The target site on TusC, a sulfurtransferase complex subunit from Methylococcaceae, posed a problem of mixed chemistry. Aromatic and aliphatic side chains lay among acidic ones, so a binder had to cover nonpolar surface while leaving nearby carboxylates with water or a polar partner.

Target sequence: MNRSKSFVFVVRQPPFCGARNVEMLDQILAATAFDHPIDVLFLDDGVLQLLSGQRAECAGLRPLAPVLQTLEFYDVREVAAESESLAERALSADRLAVPVRLLARRDVPAWIAGHDLAVGCG

Starting minibinder, 90 residues: GKEAIIKLIDAVIEVVKKNPKNYREPFQFLINGLAEYKKKEPEEYKKHVDELKKHFLKKLKKLFKSPEGKFFRDDHERLVGKNGKDSLLN

Predicted structure:
């Protein structure tokens, strides 16, 4: 039988575009339904989507924590963030809505390339 | 509680079966229900989440492979075909 292709969903955009979280979940659901292994990677301004609580609400955006916290429910294998993207924005892992695997920027290209499919959220 | 979430999952799957193109609102109800359960009863949620996940994924996979799931299978083929030929790394 054919091996299910692995996915990494690469999130580069900030949380200020509310519809994009819904599109990401739509694409993850489609991949999940066909038994694809799924990882999600947050880079650049995308790491802002990992913030807990009220910063997204203050900007008038839908709360991100419920969606992010349900990714484990949808069988997402790993949620990762680029360490340098967090550091450049003065963010520490303990301020995030979900636990993440930290990746050094130098390791990101190879980690993405280790997946069969890479999908930009947008 | 756990039983309420099981009922919510089942109801969401049935609504989506009847109108697959409008799946987003029913799944959003599920997301909100899960978040509320986790917030209100975090120890019970932690205790049961693996069971609830298995229940949901079993139902979701059955739906997407059924005749009613054709919309989702077509969408999946577009996703795999498009991304299987192009790298998003560049």
């Amino acid at each position: 039988m054919n091996r299910s292709k692995s996915f990494v969903f690469v999130v580069r955009q900030p949380p200020f575009c509310g519809a994009r979280n819904v599109e990401m979940l739509d694409q993850i659901l489609a991949a999940t339904a066909f038994d694809h292994p799924i990882d999600v990677l947050f880079l650049d301004d995308g790491v802002l989507q990992l913030l807990s609580g009220q910063r997204a609400e203050c900007a008038g955006l839908r709360p991100l924590a419920p969606v992010l916290q349900t990714l484990e429910f949808y069988d997402v294998r790993e949620v990762a963030a680029e360490s340098e993207s967090l550091a450049e924005r003065a963010l520490s892992a303990d301020r995030l809505a979900v636990p993440v695997r930290l990746l050094a920027r130098r390791d990101v290209p190879a980690w993405i390339a280790g997946h069969d499919l890479a999908v930009g959220c947008g | 509680g756990k039983e309420a979430i099981i009922k919510l999952i089942d109801a969401v799957i049935e609504v989506v079966k009847k109108n697959p193109k409008n799946y987003r609102e029913p799944f959003q109800f599920l997301i909100n229900g899960l978040a509320e359960y986790k917030k209100k009863e975090p120890e019970e949620y932690k205790k049961h989440v693996d069971e609830l996940k298995k229940h949901f994924l079993k139902k979701l996979k059955k739906l997407f492979k059924s005749p009613e799931g054709k919309f989702f299978r077509d969408d999946h083929e577009r996703l795999v075909g498009k991304n299987g030929k192009d790298s998003l790394l560049n």

All structures and outcomes here were computed, and none was measured. Each trial was compared with the reference, the best design up to that point, beginning with the starting minibinder.

## Trial 1: Lys53 to His

Against the target, the Lys53 to His variant was predicted to perform worse than the reference. Lys53, in binder helix 3, had formed a salt bridge with target Asp75, hydrogen-bonded to the backbone of Glu72 and lain against Phe73. The variant could not be placed reliably on the target. Histidine, shorter and mostly neutral, probably could not replace lysine's reach and charge.

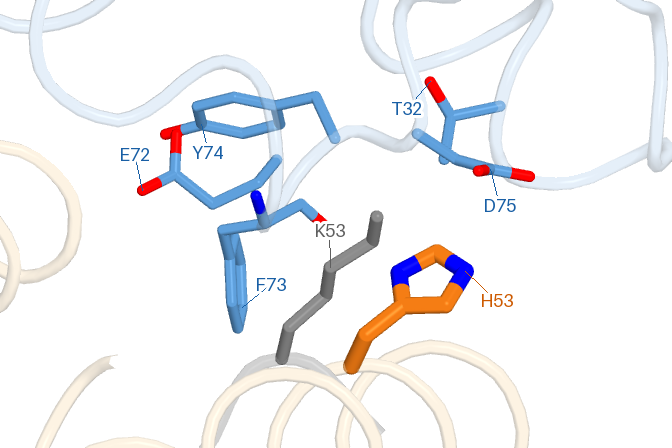
Lys53 to His, with the old side chain in gray, the new one in orange and target residues, including Glu72, Phe73 and Asp75, in blue. Each close-up shows one of several predicted models, with close polar atoms joined by dashes; the description keeps to bonds found in a majority of the models.

## Trial 2: Lys65 to His

The Lys65 to His variant was about level with the reference in predicted binding and was not kept. This helix 3 lysine had no stable target partner, and histidine only grazed target Ala33 and Phe34. Binder Leu88 lost its contact with target Ala118, at no evident cost.

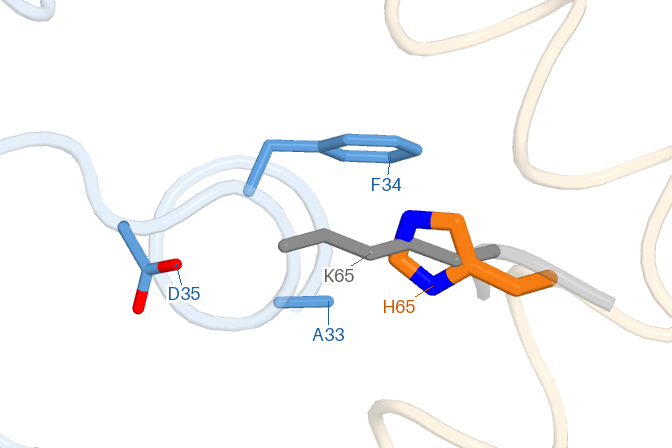
Lys65 to His, with target Ala33, Phe34 and Asp35.

## Trial 3: Leu34 to Phe

Per the model, binding moved downward after Leu34 to Phe. Either side chain at this helix 2 position met target Phe73, but in the variant, binder Ile31 lost contact with target Pro66 and Tyr74. The bulkier ring may have disturbed the seating of the helix.

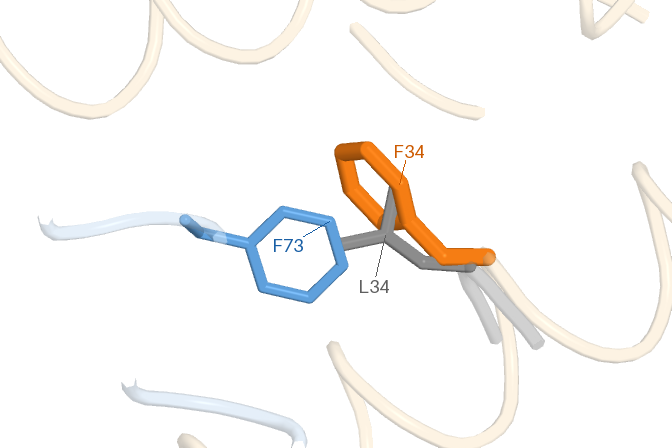
Leu34 to Phe beside target Phe73, with the old binder superimposed on the new pose.

## Trial 4: Leu30 to Val and Ile31 to Val

With Leu30 to Val and Ile31 to Val, the target was expected to be held more weakly. In helix 2, Ile31 had nestled among target Leu25, Pro66, Val67 and Tyr74, whereas Val31 reached only Val67 and Thr70. Binder position 30 also lost its faint contact with Tyr74. Smaller side chains probably filled this largely nonpolar patch less well, though neither edit was tested alone.

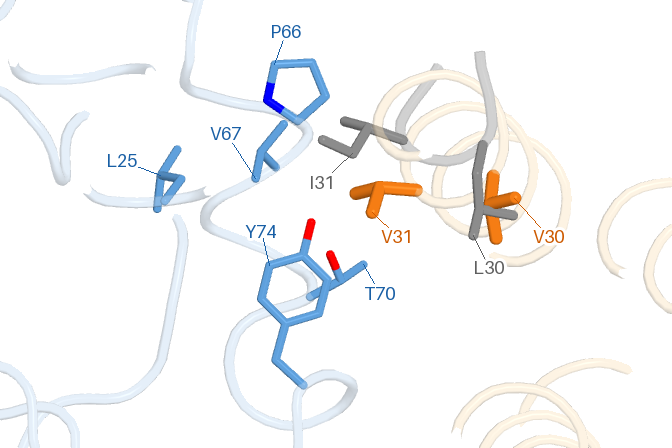
Leu30 to Val and Ile31 to Val, with target Leu25, Pro66, Val67, Thr70 and Tyr74.

## Trial 5: Arg24 to Leu and Leu57 to His

Together, Arg24 to Leu and Leu57 to His lowered predicted affinity. In helix 2, Leu24 kept arginine's contact with target Val22 but lost the salt bridge to Asp26. In helix 3, His57 stayed against target Asp75 and added Thr32.

Elsewhere, binder Phe64 gained target Ala30, binder Leu88 left target Ala118, and the binder's own Asp75 came close to target Asp26. Trading a charge pair for a repulsion was a plausible cause, but His57 may have contributed.

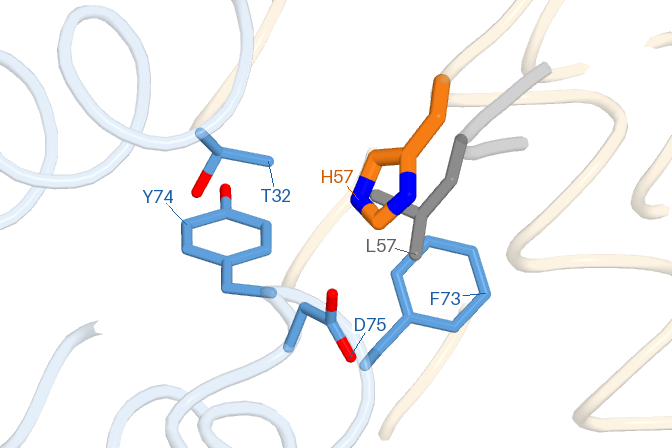
Leu57 to His, with target Thr32, Phe73, Tyr74 and Asp75.

## Trial 6: Val49 to Phe

With Val49 to Phe swapped in, the design ended up a far stronger predicted binder and became the reference. Valine in helix 3 had only brushed target Phe73, while phenylalanine rested against both Glu72 and Phe73. The larger ring probably filled space that valine had left open. A backbone hydrogen bond also appeared between binder Leu34 and target Gln69, although binder Ile31 lost target Tyr74.

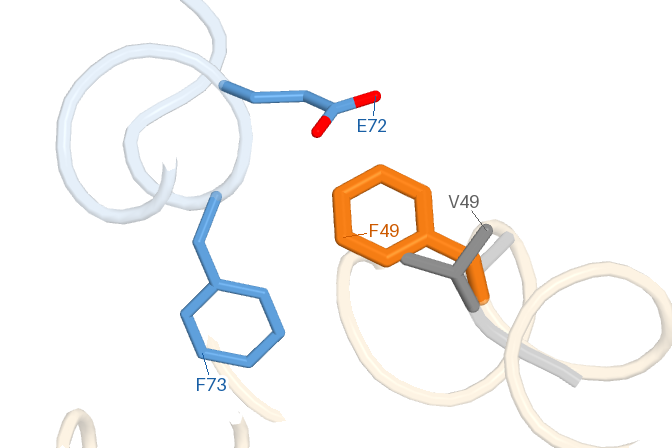
Val49 to Phe, with target Glu72 and Phe73.

## Trial 7: Phe27 to Gln and Arg73 to Lys

The variant with Phe27 to Gln and Arg73 to Lys performed worse than the reference in the predictions. Phe27 in helix 2 had covered target Leu29, and glutamine met Tyr74 instead. In helix 4, lysine preserved arginine's contact with target Phe34. Target Phe73 gained binder Leu52 as a partner but lost Ile31. Removing a nonpolar ring from Leu29 seemed the likelier cost, though the edits were not separated.

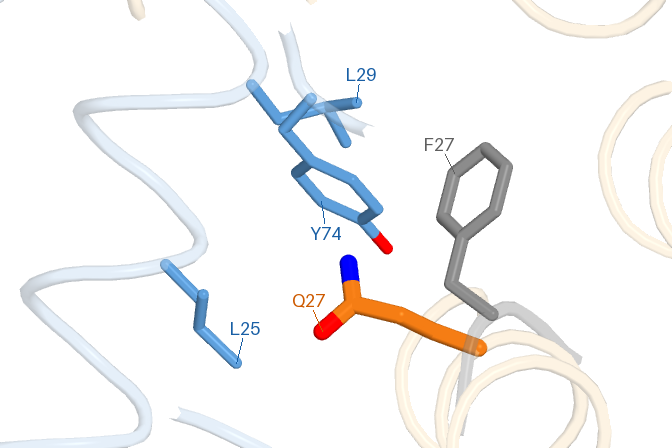
Phe27 to Gln, with target Leu25, Leu29 and Tyr74.

## Trial 8: Phe49 to Asn and Leu52 to Ile

Phe49 to Asn with Leu52 to Ile, both in helix 3, gave a weaker predicted binder than the reference. Asn49 hydrogen-bonded to target Glu72 but no longer covered Phe73, which Ile52 met more fully than leucine had. Target Gln69 gained binder Ile31 but lost its hydrogen bond with Leu34, and binder Lys53 lost its packing against target Asp75. Read alongside trial 6, this suggested that a polar contact was a poor exchange for the ring.

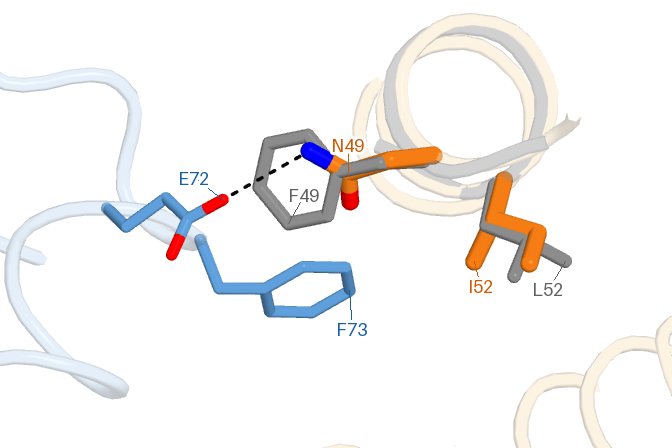
Phe49 to Asn and Leu52 to Ile, with target Glu72 and Phe73.

## Trial 9: Phe64 to Ala and Asp75 to Ile

Modelled binding moved upward after Phe64 to Ala and Asp75 to Ile, and both joined Phe49 in the reference. In helix 3, Ala64 kept target Phe34 but gave up Ala33. In helix 4, binder Asp75 had lacked a stable partner, whereas isoleucine settled against target Gln27 and Ala30. Binder Phe72 gained target Leu29, while binder Arg24 lost its packing against target Asp26.

Replacing an acid near target Asp26 with a nonpolar group may have added burial and eased repulsion, but the gain could be assigned only to the pair.

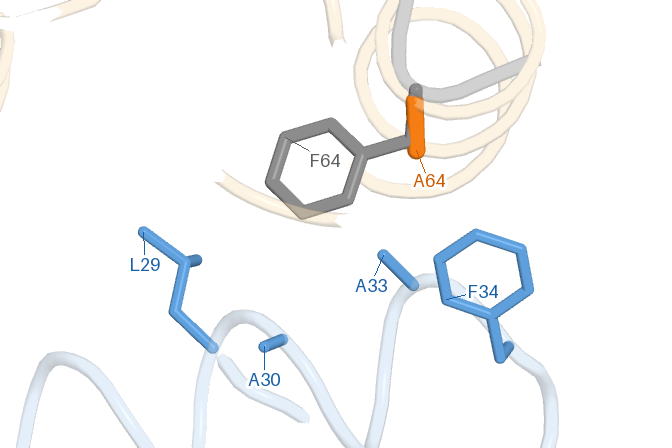
Phe64 to Ala, with target Leu29, Ala30, Ala33 and Phe34.

## Trial 10: His76 to Thr

With His76 to Thr, the target was expected to be held about equally tightly, and the reference stood. His76 in helix 4 had touched target Phe34 and hydrogen-bonded to His36, while threonine met Ala30. Gains elsewhere may have compensated: binder Ile31 reached target Tyr74, binder Ala64 reached target Ala33, and binder Lys53 hydrogen-bonded to the target's Glu72 backbone.

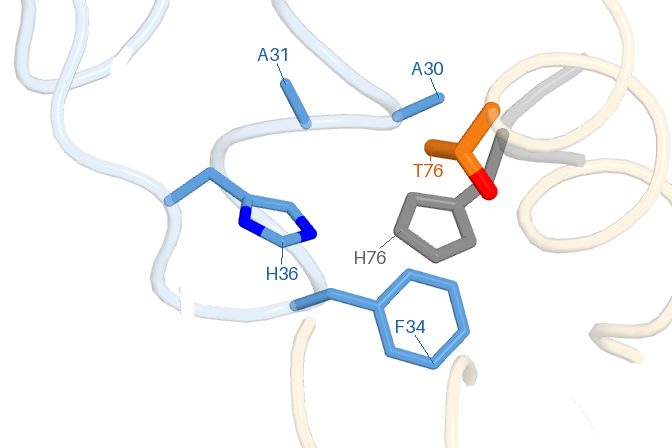
His76 to Thr, with target Ala30, Ala31, Phe34 and His36.

## Trial 11: Asp86 to Glu

Asp86 to Glu left predicted affinity essentially unchanged and was not carried forward. Aspartate in helix 5 had leaned on target Val119, but the longer glutamate found no lasting contact. Binder Tyr45 also lost a hydrogen bond to target Gln69. An acid probably gained little from touching valine in the first place.

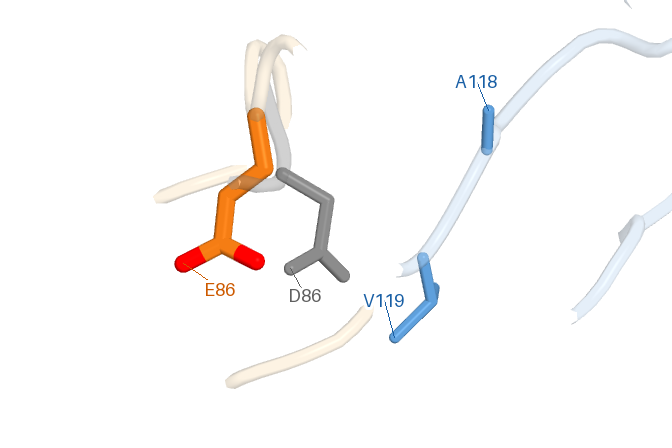
Asp86 to Glu, with target Ala118 and Val119.

## Trial 12: Leu88 to Lys and Leu89 to Asn

With Leu88 to Lys and Leu89 to Asn swapped in, the design was predicted to bind much like the reference, which was retained. In helix 5, Leu88 had skimmed target Val10 and Gly120, and Leu89 had skimmed Arg12. Neither polar replacement held a contact, while binder Arg24 and Phe72 gained packing against target Asp26 and Ala30, respectively. The leucines had apparently buried little target surface.

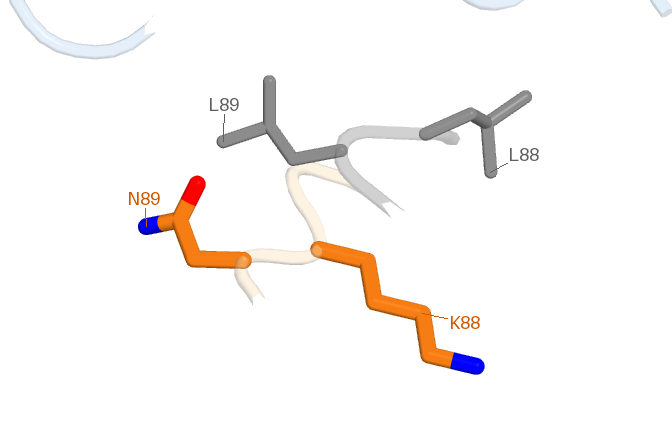
Leu88 to Lys and Leu89 to Asn, with the old binder superimposed on the new pose and no target residue near enough to draw.

## Trial 13: Asp86 to Leu

The Asp86 to Leu variant was computed to perform on par with the reference and was set aside. Leucine touched target Ala118 in place of Val119. Binder Phe72 gained target Ala30, and binder Leu79 lost target Val119. With acidic and nonpolar replacements both tolerated, position 86 seemed to contribute little.

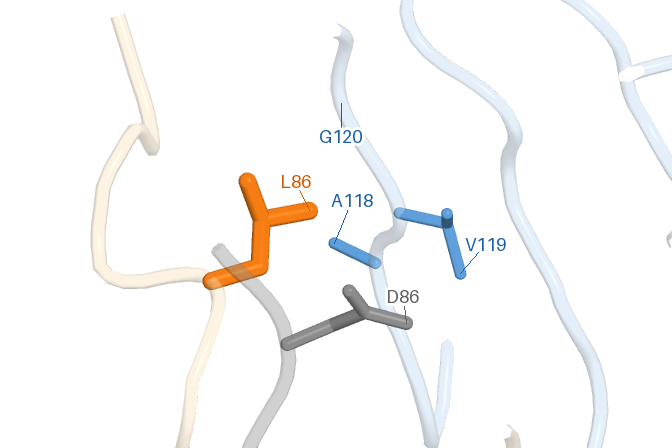
Asp86 to Leu, with target Ala118, Val119 and Gly120.

## Trial 14: Phe72 to Leu

The Phe72 to Leu variant was a stronger predicted binder and became the reference. In helix 4, leucine kept the ring's contact with target Leu29 and added Ala30. Binder Ile75 also reached target Asp26, while binder Leu79 lost target Val119. The smaller side chain may have let the helices fit more closely. Reaching Ala30 was probably not the whole reason, since Phe72 had done so in trials 12 and 13 without benefit.

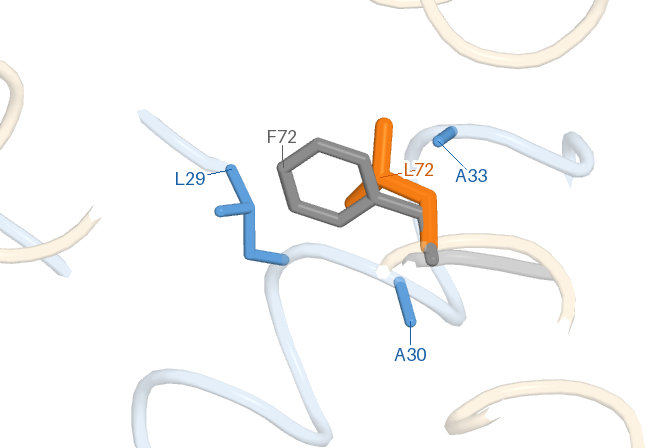
Phe72 to Leu, with target Leu29, Ala30 and Ala33.

## Trial 15: Ser87 to Ile

Per the model, binding moved neither clearly up nor down after Ser87 to Ile, so serine stayed. Ser87 in helix 5 had touched target Val119 and shared a backbone hydrogen bond with Gly120. Isoleucine covered Ala118 and Val119 but lacked that bond, and the two effects may have cancelled.

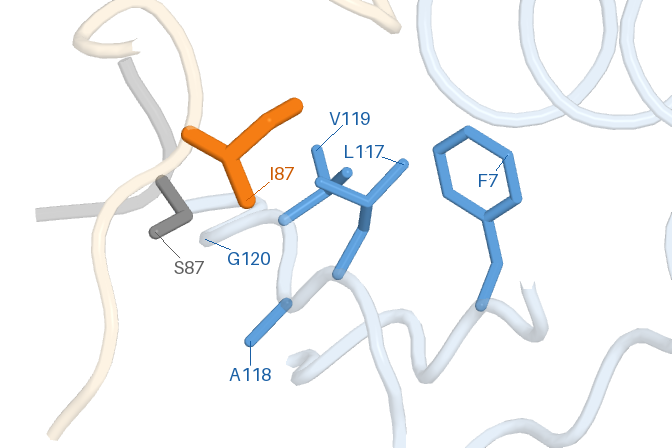
Ser87 to Ile, with target Phe7 and Leu117 through Gly120.

## Trial 16: His76 to Phe

With His76 to Phe, the target was expected to be held about as tightly as before, and the edit was not adopted. The ring lost histidine's hydrogen bond to target His36 but lay among Phe7, Ala30, Ala31, Phe34 and His36. Binder Leu79 also gained target Phe9 and Val119. The contacts did not explain why this broader packing brought no gain.

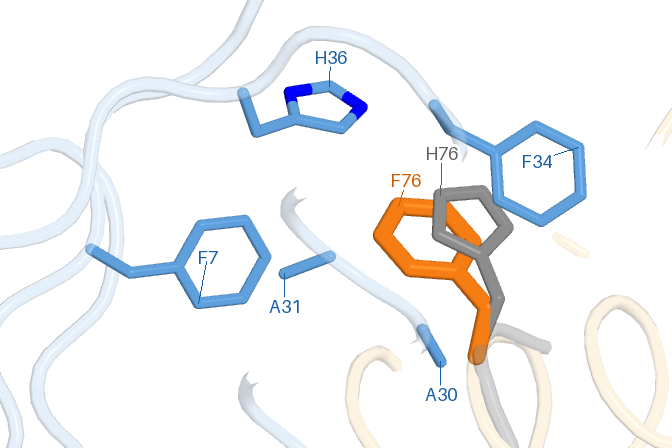
His76 to Phe, with target Phe7, Ala30, Ala31, Phe34 and His36.

## The best design and what the predictions favored

The best design came from trial 14 and ranked far above the start in the predictions. It carried Val49 to Phe, Phe64 to Ala, Phe72 to Leu and Asp75 to Ile, and its interface was modelled with confidence.

Final sequence: GKEAIIKLIDAVIEVVKKNPKNYREPFQFLINGLAEYKKKEPEEYKKHFDELKKHFLKKLKKLAKSPEGKFLRDIHERLVGKNGKDSLLN

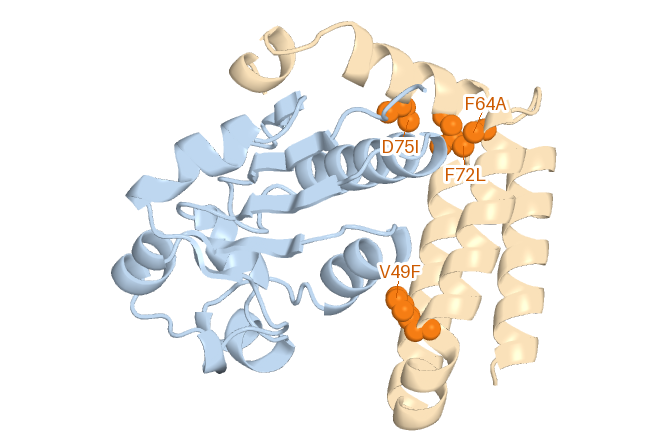
The whole final complex, with the target in pale blue, the binder in pale orange and side chains that differ from the start as orange spheres.

The predictions favored nonpolar side chains sized to fit the target's helices. The clearest case was an aromatic ring at binder position 49, against target Glu72 and Phe73. Leucine was preferred to phenylalanine at binder positions 34 and 72, facing target Phe73 and the Leu29–Ala30 patch, respectively. Paired edits gave less direct support for binder Phe27 and Ile31, and for Ile75 together with Ala64.

The favored design also met the target's acids with long, positive side chains: binder Lys53 with target Asp75, Arg24 with Asp26, and Lys61 with Asp35. Of these, Lys53 was tested alone, Arg24 only in a pair, and Lys61 not at all.

The changes to avoid appeared to be removing those charges, shrinking binder positions 30 and 31 together, and putting polar residues in place of the rings at 27 and 49. Binder positions 65, 76 and 86 through 89 tolerated the edits tried without improving, so added contact alone did not ensure tighter predicted binding.